# Designing a minibinder against a staphylococcal EsaB/YukD family protein

The target is an EsaB/YukD family protein from Staphylococcus, possibly a single domain of it.

Target sequence: MKHHINITLDFKNYNLGTYDLAVPIHLPIKRLIPLIIESLELRNVDQPIQVKVITKSQLLTESDCLKDFNVGNGDILKVI

Its site combines strand residues, including His4 and Leu21 to Pro24, a helix bearing Arg31, Leu35 and Glu38 to Leu40, and nearby loops. The binder has 91 residues and approaches mainly through its third and fourth helices.

Starting binder: SLEEEEEGYSPEARRALEKAKKELIKLYKEFEKEKDEEKREKIAEKAYKVAIKFMGKYGISNPILDLLIEMFSGGEDMTYEEYMEEIRAAQ

Backbone model:
């Protein structure tokens, strides 16, 4: 069972870029996105955090984990 | 082994990659010893940050870092020694 996936994380709503990252699938969004924000030293990303899986038209919120939604390699995750 | 001969890597990026690899191995030794699940997850999160910081700063994915971070996520299909063998072969 794979526990990391390679996805594109899209922060364009915050006038930031897109990032191709290997991310863990076990963390809830409320842990995963702040971890990424801190690691990339991004600024001006507001709370609450929601993520839309563009390639599958799914919305994930704070307590959702990627592993519980059919999210895999190559998916695009837009930070709302 | 490509021996730091990654195409497209600057000398700075190659040095950063080596530091990231060493940090991940150090973190795994701590992770391996820790039995409290919550503390183990905090160590794993530090590892995820190391890998994500490298990928974000240099805009490159690296299969060796991917293998190293899989060790923290319970990639139970392989042992630590099997992961390290694959890493050595990729270098």
């Amino acid at each position: 069972m794979k526990h990391h996936i390679n996805i594109t994380l899209d922060f364009k709503n915050y006038n930031l870029g897109t990032y191709d990252l290997a991310v863990p699938i076990h963390l809830p969004i409320k842990r995963l996105i702040p971890l990424i924000i801190e690691s990339l030293e991004l600024r001006n990303v507001d709370q609450p955090i929601q993520v839309k899986v563009i390639t599958k038209s799914q919305l994930l919120t704070e307590s959702d984990c990627l592993k519980d939604f059919n999210v895999g390699n190559g998916d695009i995750l837009k930070v709302i | 082994s490509l021996e730091e001969e990654e195409e497209g890597y600057s000398p700075e990026a190659r040095r950063a990659l080596e530091k990231a690899k060493k940090e991940l191995i150090k973190l795994y030794k701590e992770f391996e010893k820790e039995k409290d699940e919550e503390k183990r997850e905090k160590i794993a999160e530090k590892a995820y940050k190391v890998a994500i910081k490298f990928m974000g700063k240099y805009g490159i994915s690296n299969p060796i870092l991917d293998l190293l971070i899989e060790m923290f996520s319970g990639g139970e299909d392989m042992t630590y020694e099997e992961y390290m063998e694959e890493i050595r072969a990729a270098q």

Every structure and effect described here comes from computer prediction, and binding was never measured. Each trial mutates the current lead, initially the starting binder, and is compared with it.

## The strands and the neighbouring helix

Trial 1 makes I69L in the binder's fourth helix, where Ile69 rests against target His4. Computed binding goes up, and the mutation is kept. Leu69 only grazes target His4 and Ala22, but binder Asp66 gains a hydrogen bond to His4, and binder Tyr48 trades target Leu27 and Leu35 for Val23. Leucine may help by letting its neighbours settle differently.

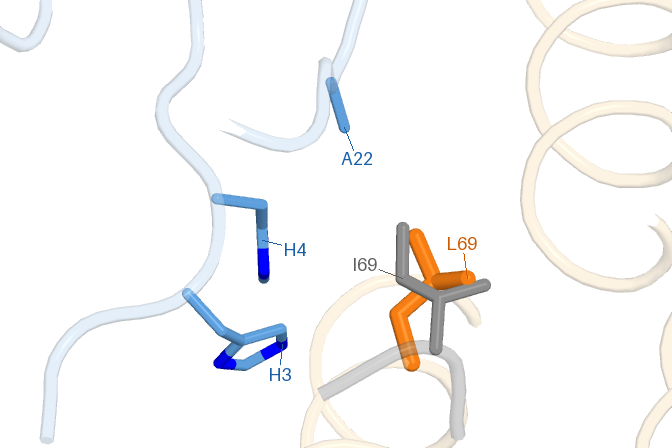
I69L near target His3, His4 and Ala22, with the old side chain gray, the new one orange and target residues blue. In every panel, a dashed line is a polar contact in that particular model; a bond that most other predictions lack is treated as absent in the text.

Trial 2, E45A, replaces a third-helix glutamate that forms a salt bridge with target Arg31 and lies against Leu35. Predicted binding is weaker. Alanine hardly reaches Leu35, and binder Glu41 also loses its bridge to Arg31, so the likely cost is an arginine stripped of its acidic partners.

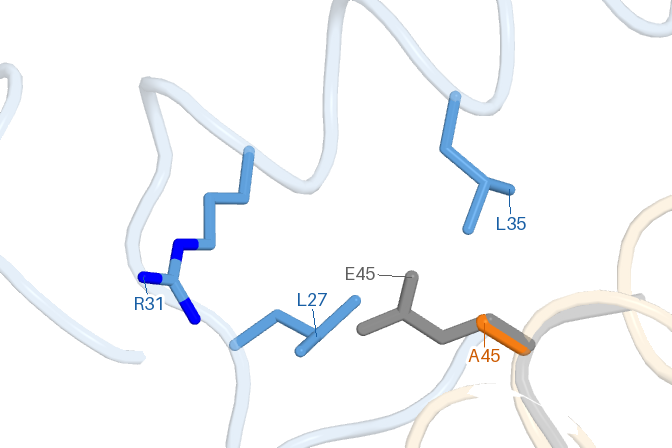
E45A with target Leu27, Arg31 and Leu35.

Trial 3 pairs M55Q with S61N. Binder Met55, in the third helix, covers target Leu21 and Ala22, while the loop residue Ser61 has no lasting contact. The pair is superior by the score and enters the lead. Gln55 still touches Leu21 and adds a hydrogen bond to the Ala22 backbone; Asn61 brushes target Asn6, Asp20 and Leu21. An amide plausibly suits exposed strand backbone, though neither mutation is tested alone.

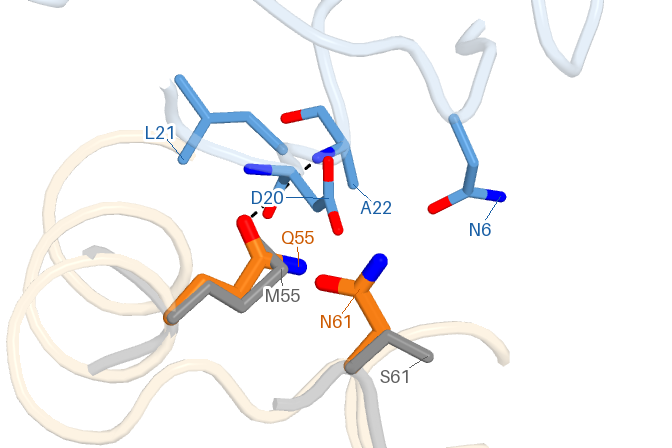
M55Q and S61N with target Asn6, Asp20, Leu21 and Ala22.

## The hydrophobic patch between strand and helix

Trial 4 combines I52V, K53S and Q55D in the third helix. Binder Ile52 sits on target Leu21, Ser39 and Leu40, Lys53 skims Ser39, and Gln55 holds Leu21 and the Ala22 backbone. Computed binding goes down sharply, and the binder cannot be placed reliably. Shortening three neighbouring side chains may leave the patch poorly covered.

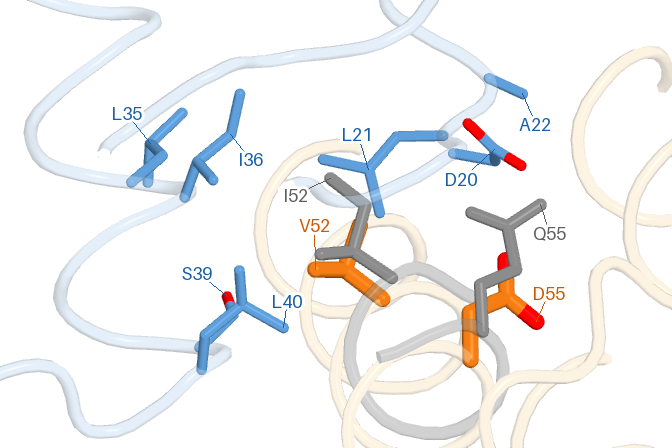
I52V and Q55D with target Leu21, Ala22, Ser39 and Leu40.

Trial 5 tries K49T and I52L. Binder Lys49 lies along target Leu35 and pairs with Glu38, beside Ile52 on the patch. Predicted binding is much weaker. Thr49 loses the salt bridge and scarcely meets Leu35, while Leu52 swaps target Leu40 for Leu35. Either change could be responsible.

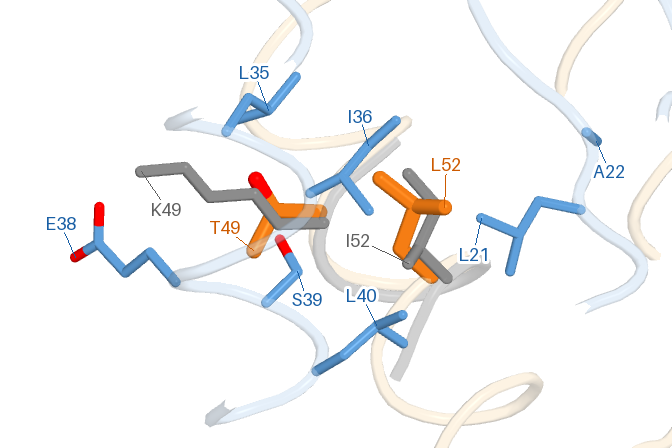
I52L and K49T with target Leu21, Leu35, Glu38, Ser39 and Leu40.

In trial 6, K49R and I52M replace the same two binder residues. Computed binding is essentially unchanged, so the lead stays. Arg49 touches target Leu35 and Ser39 without bridging to Glu38, and Met52 spreads over Leu21, Val23, Leu35, Ile36 and Ser39. Long, flexible side chains seem tolerated, perhaps because wider packing offsets the missing bridge.

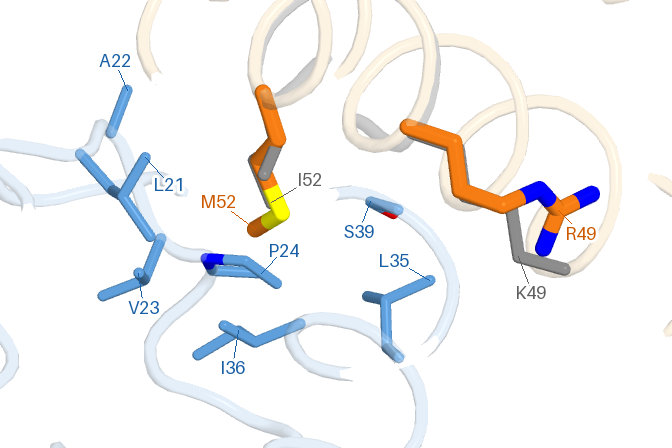
I52M and K49R with target Leu21, Val23, Leu35, Ile36 and Ser39.

## The first strand and the chain's beginning

Trial 7 makes Y48F, D66R and E70V. Binder Tyr48 contacts target His4, Val23 and Pro24; in the fourth helix, Asp66 and Glu70 both pair with target Lys2 and engage His4. The variant is inferior by the score. The binder shifts: Phe48 leaves His4 and reaches Leu35 and Ile36, Arg66 meets Ala22, and Val70 grazes Asn6. Removing both acids probably loosens the hold on Lys2 and His4, although the tyrosine's lost hydroxyl may also matter.

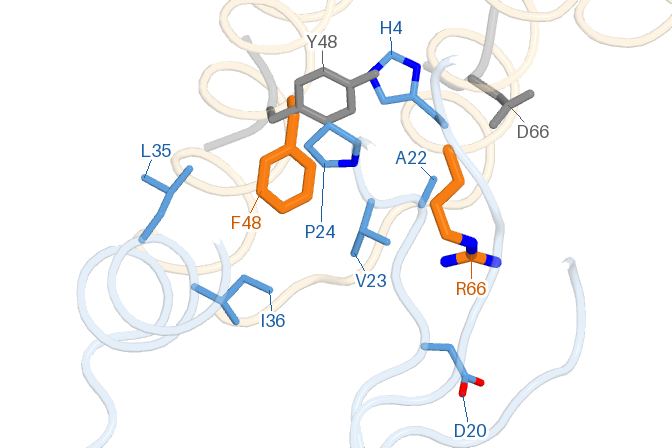
Y48F and D66R with target His4, Ala22, Val23, Pro24, Leu35 and Ile36.

Trial 8 joins I52L, on the hydrophobic patch, to D66K, whose aspartate bonds with target Lys2, His4 and Asn6. Computed binding goes down steeply. Leu52 keeps the isoleucine's partners and adds target Leu35 and Ile36, but Lys66 merely rests on His4. Charge reversal near Lys2 is a plausible cause, though leucine cannot be cleared.

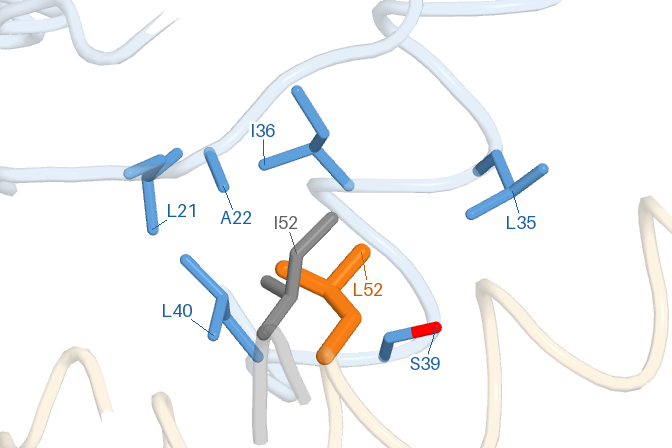
I52L with target Leu21, Leu35, Ile36, Ser39 and Leu40.

Trial 9 brings L69F and D77G. Binder Leu69 lightly touches target His4 and Ala22, and the loop residue Asp77 hydrogen-bonds to the backbone of target Met1. Predicted binding is far weaker, with no trustworthy arrangement of the complex. The ring may crowd the strands, or glycine may release the loop.

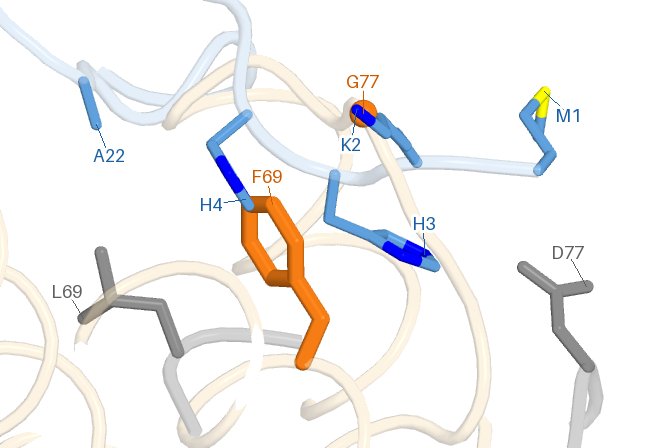
L69F and D77G laid onto the earlier design's pose, with target Met1, Lys2, His3, His4 and Ala22.

## The target helix and the interface rim

Trial 10 makes E3A, K49R and L67I. Of these binder residues, only Lys49 steadily touches the target, at Leu35 and Glu38. Computed binding goes up, and all three are carried forward. Arg49 keeps both interactions here, while Ala3 and Ile67 stay off the target. The contacts do not explain the gain.

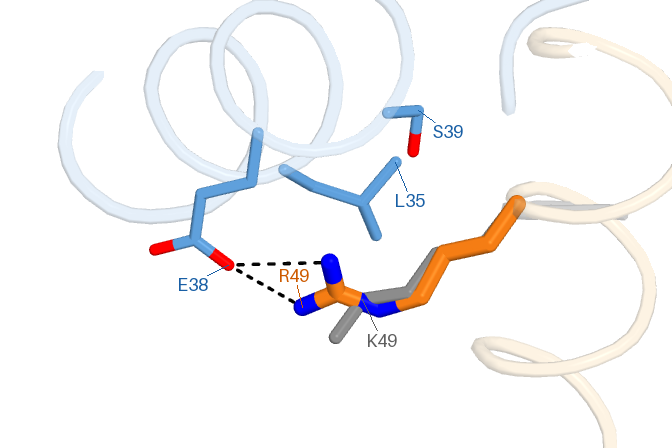
K49R with target Leu35, Glu38 and Ser39.

Trial 11 combines K53Y and A90L. Binder Lys53 now forms a salt bridge with the target's Glu41, whereas Ala90, in the fifth helix, makes no steady contact. Predicted binding is stronger, and both join the lead. Tyr53 only brushes target Ser39 and Glu41, Leu90 stays clear, and binder Ser73 gains a backbone-to-backbone hydrogen bond with target Lys2. The salt bridge appears dispensable, but the source of the gain is uncertain.

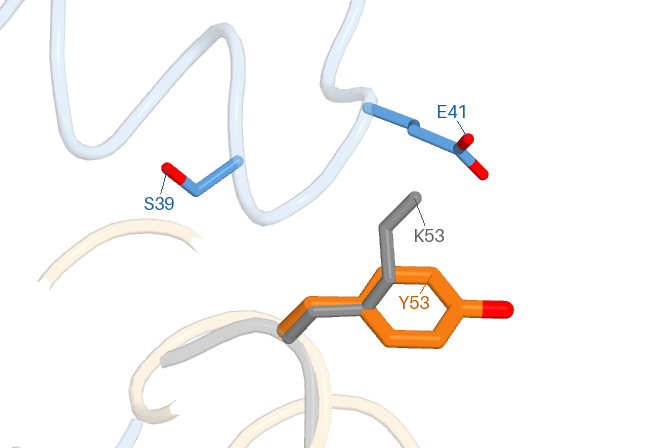
K53Y with target Ser39 and Glu41.

Trial 12, E76D, shortens a binder loop residue with no regular partner on the target. The variant is about level by the score and is not kept. Aspartate finds no partner either, consistent with a position outside the interface.

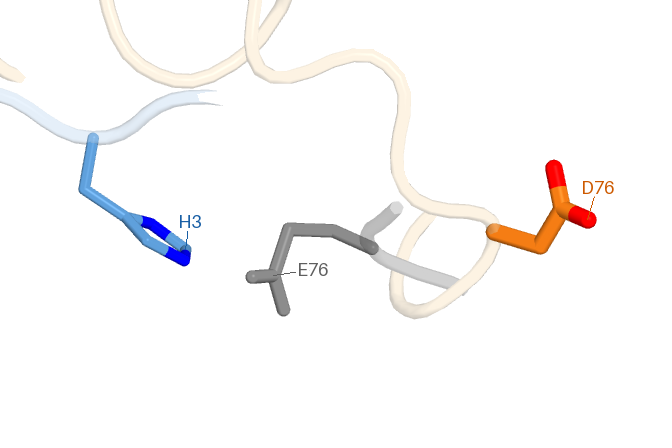
E76D with target His3.

Trial 13 makes K42R, where the binder's third-helix lysine sits close to the positive charge of target Arg31. Predicted binding holds steady, as does the lead. Arginine presumably preserves the same repulsion, and the bond between binder Ser73 and target Lys2 disappears without evident cost.

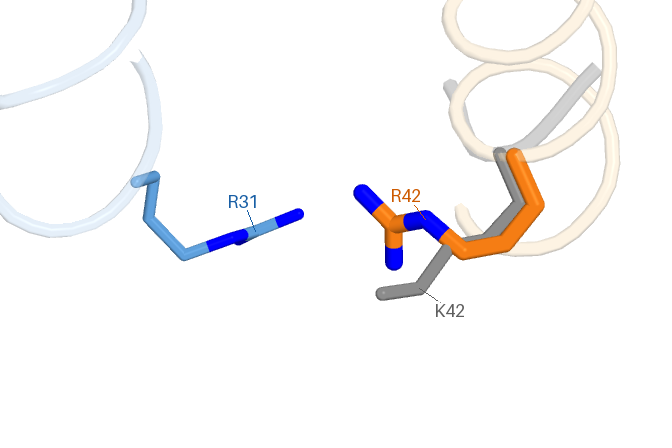
K42R with target Arg31.

## Across the strand face

Trial 14 tries I52L, E70D and F72L. Binder Ile52 occupies the patch, Glu70 hydrogen-bonds to target His3 and His4, and Phe72 grazes target Met1. Computed binding goes down. Leu52 gains target Leu35 and Ile36 but loses Leu40, Asp70 makes only glancing contacts, and Leu72 makes no steady ones. Aspartate may be too short for the histidines. Leu52 has also featured in three declines, though never alone.

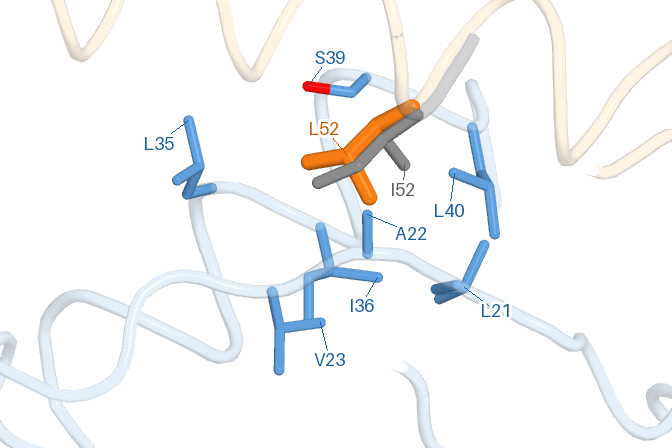
I52L with target Leu21, Leu35, Ile36, Ser39 and Leu40.

Trial 15 makes Y48R and G75H. Binder Tyr48 now spans target His4, Ala22, Val23 and Pro24, while the loop residue Gly75 just reaches target Met1. The variant is greatly inferior by the score. The binder moves, with Arg48 on target Pro24 and Leu35 and His75 on His3. A charged chain probably substitutes poorly for a ring on this largely nonpolar surface, though His75 may contribute.

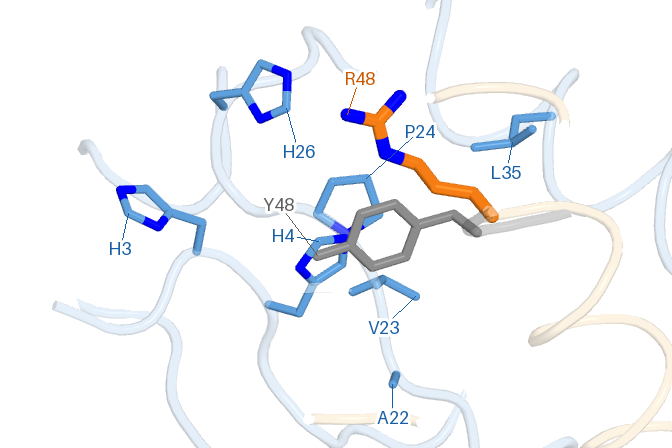
Y48R with target His4, Ala22, Val23, Pro24 and Leu35.

Trial 16 combines E41L, Y48F and Q55R. The binder's Glu41 hydrogen-bonds to target His26, Tyr48 covers the strand face, and Gln55 bonds to the target's Ala22 backbone. Predicted binding is much weaker, and no dependable binding position emerges. Polar groups change at three points along the third helix, so the cause cannot be singled out.

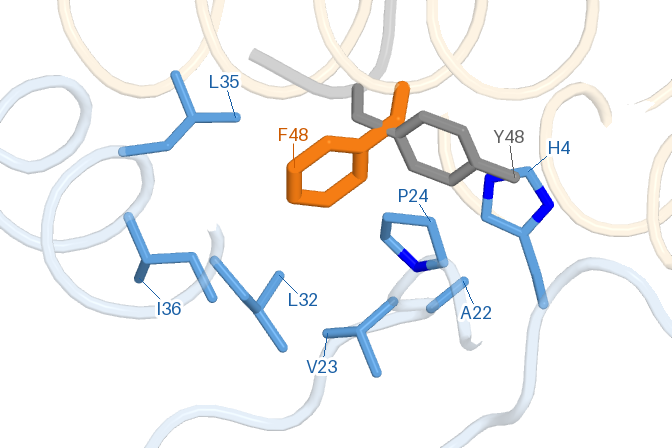
Y48F with target His4, Ala22, Val23 and Pro24.

Trial 17 makes E41D and L69Y, replacing the binder glutamate that holds target His26 and the leucine that skims His4 and Ala22. Computed binding goes down heavily. Asp41 loses contact. Tyr69 presses on target His4, Ala22 and Pro24 and bonds to the Ala22 backbone, but binder Tyr48 loses His4. The new ring may compete with Tyr48, and aspartate seems too short for His26.

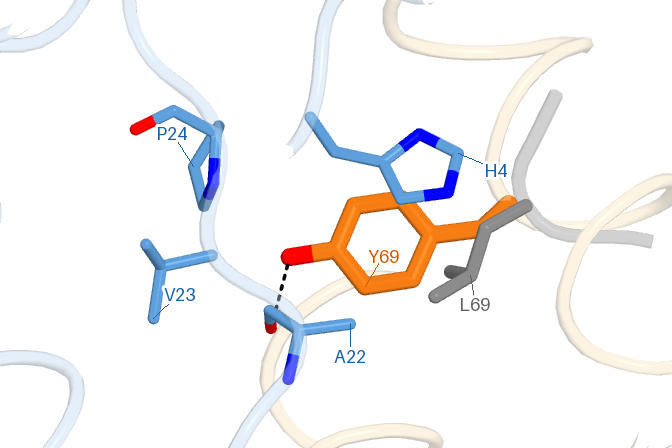
L69Y with target His4, Ala22, Val23 and Pro24.

## The whole interface

The best design is the lead from trial 11, carrying E3A, K49R, K53Y, M55Q, S61N, L67I, I69L and A90L. Its predicted binding is far stronger than the starting binder's, and its interface is modelled with confidence.

Final binder: SLAEEEEGYSPEARRALEKAKKELIKLYKEFEKEKDEEKREKIAEKAYRVAIYFQGKYGINNPILDILLEMFSGGEDMTYEEYMEEIRALQ

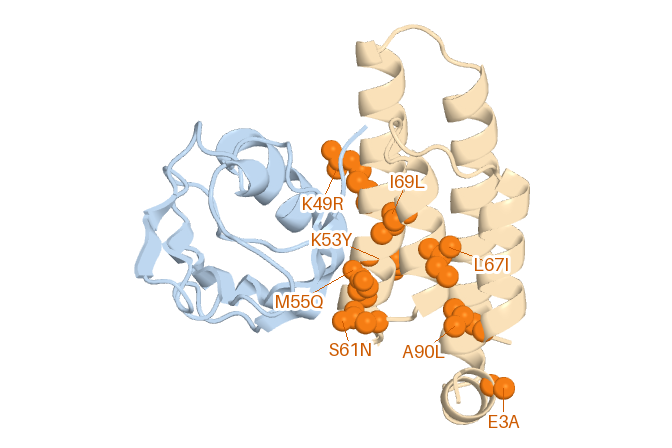
The final complex, with the target pale blue, the binder pale orange and side chains that differ from the start as orange spheres.

The predictions favor a nonpolar centre on the binder's third helix: Tyr48 over target His4 and Ala22 to Pro24, and isoleucine, or possibly methionine, at binder position 52 by target Leu21. Around it they favor polar side chains with enough reach: binder Glu45 for target Arg31, Arg49 or Lys49 near Glu38, Gln55 for the Ala22 backbone, and Glu41 for His26. On the fourth helix, they favor Asp66 and Glu70 facing the target's His3 and His4, with leucine at 69.

They disfavor trimming binder Glu45 to alanine. Less certainly, since these mutations came in groups, they disfavor shorter side chains at binder positions 41, 49, 55 and 70, positive charge at 48 or 66, leucine or valine at 52, and aromatic rings at 69.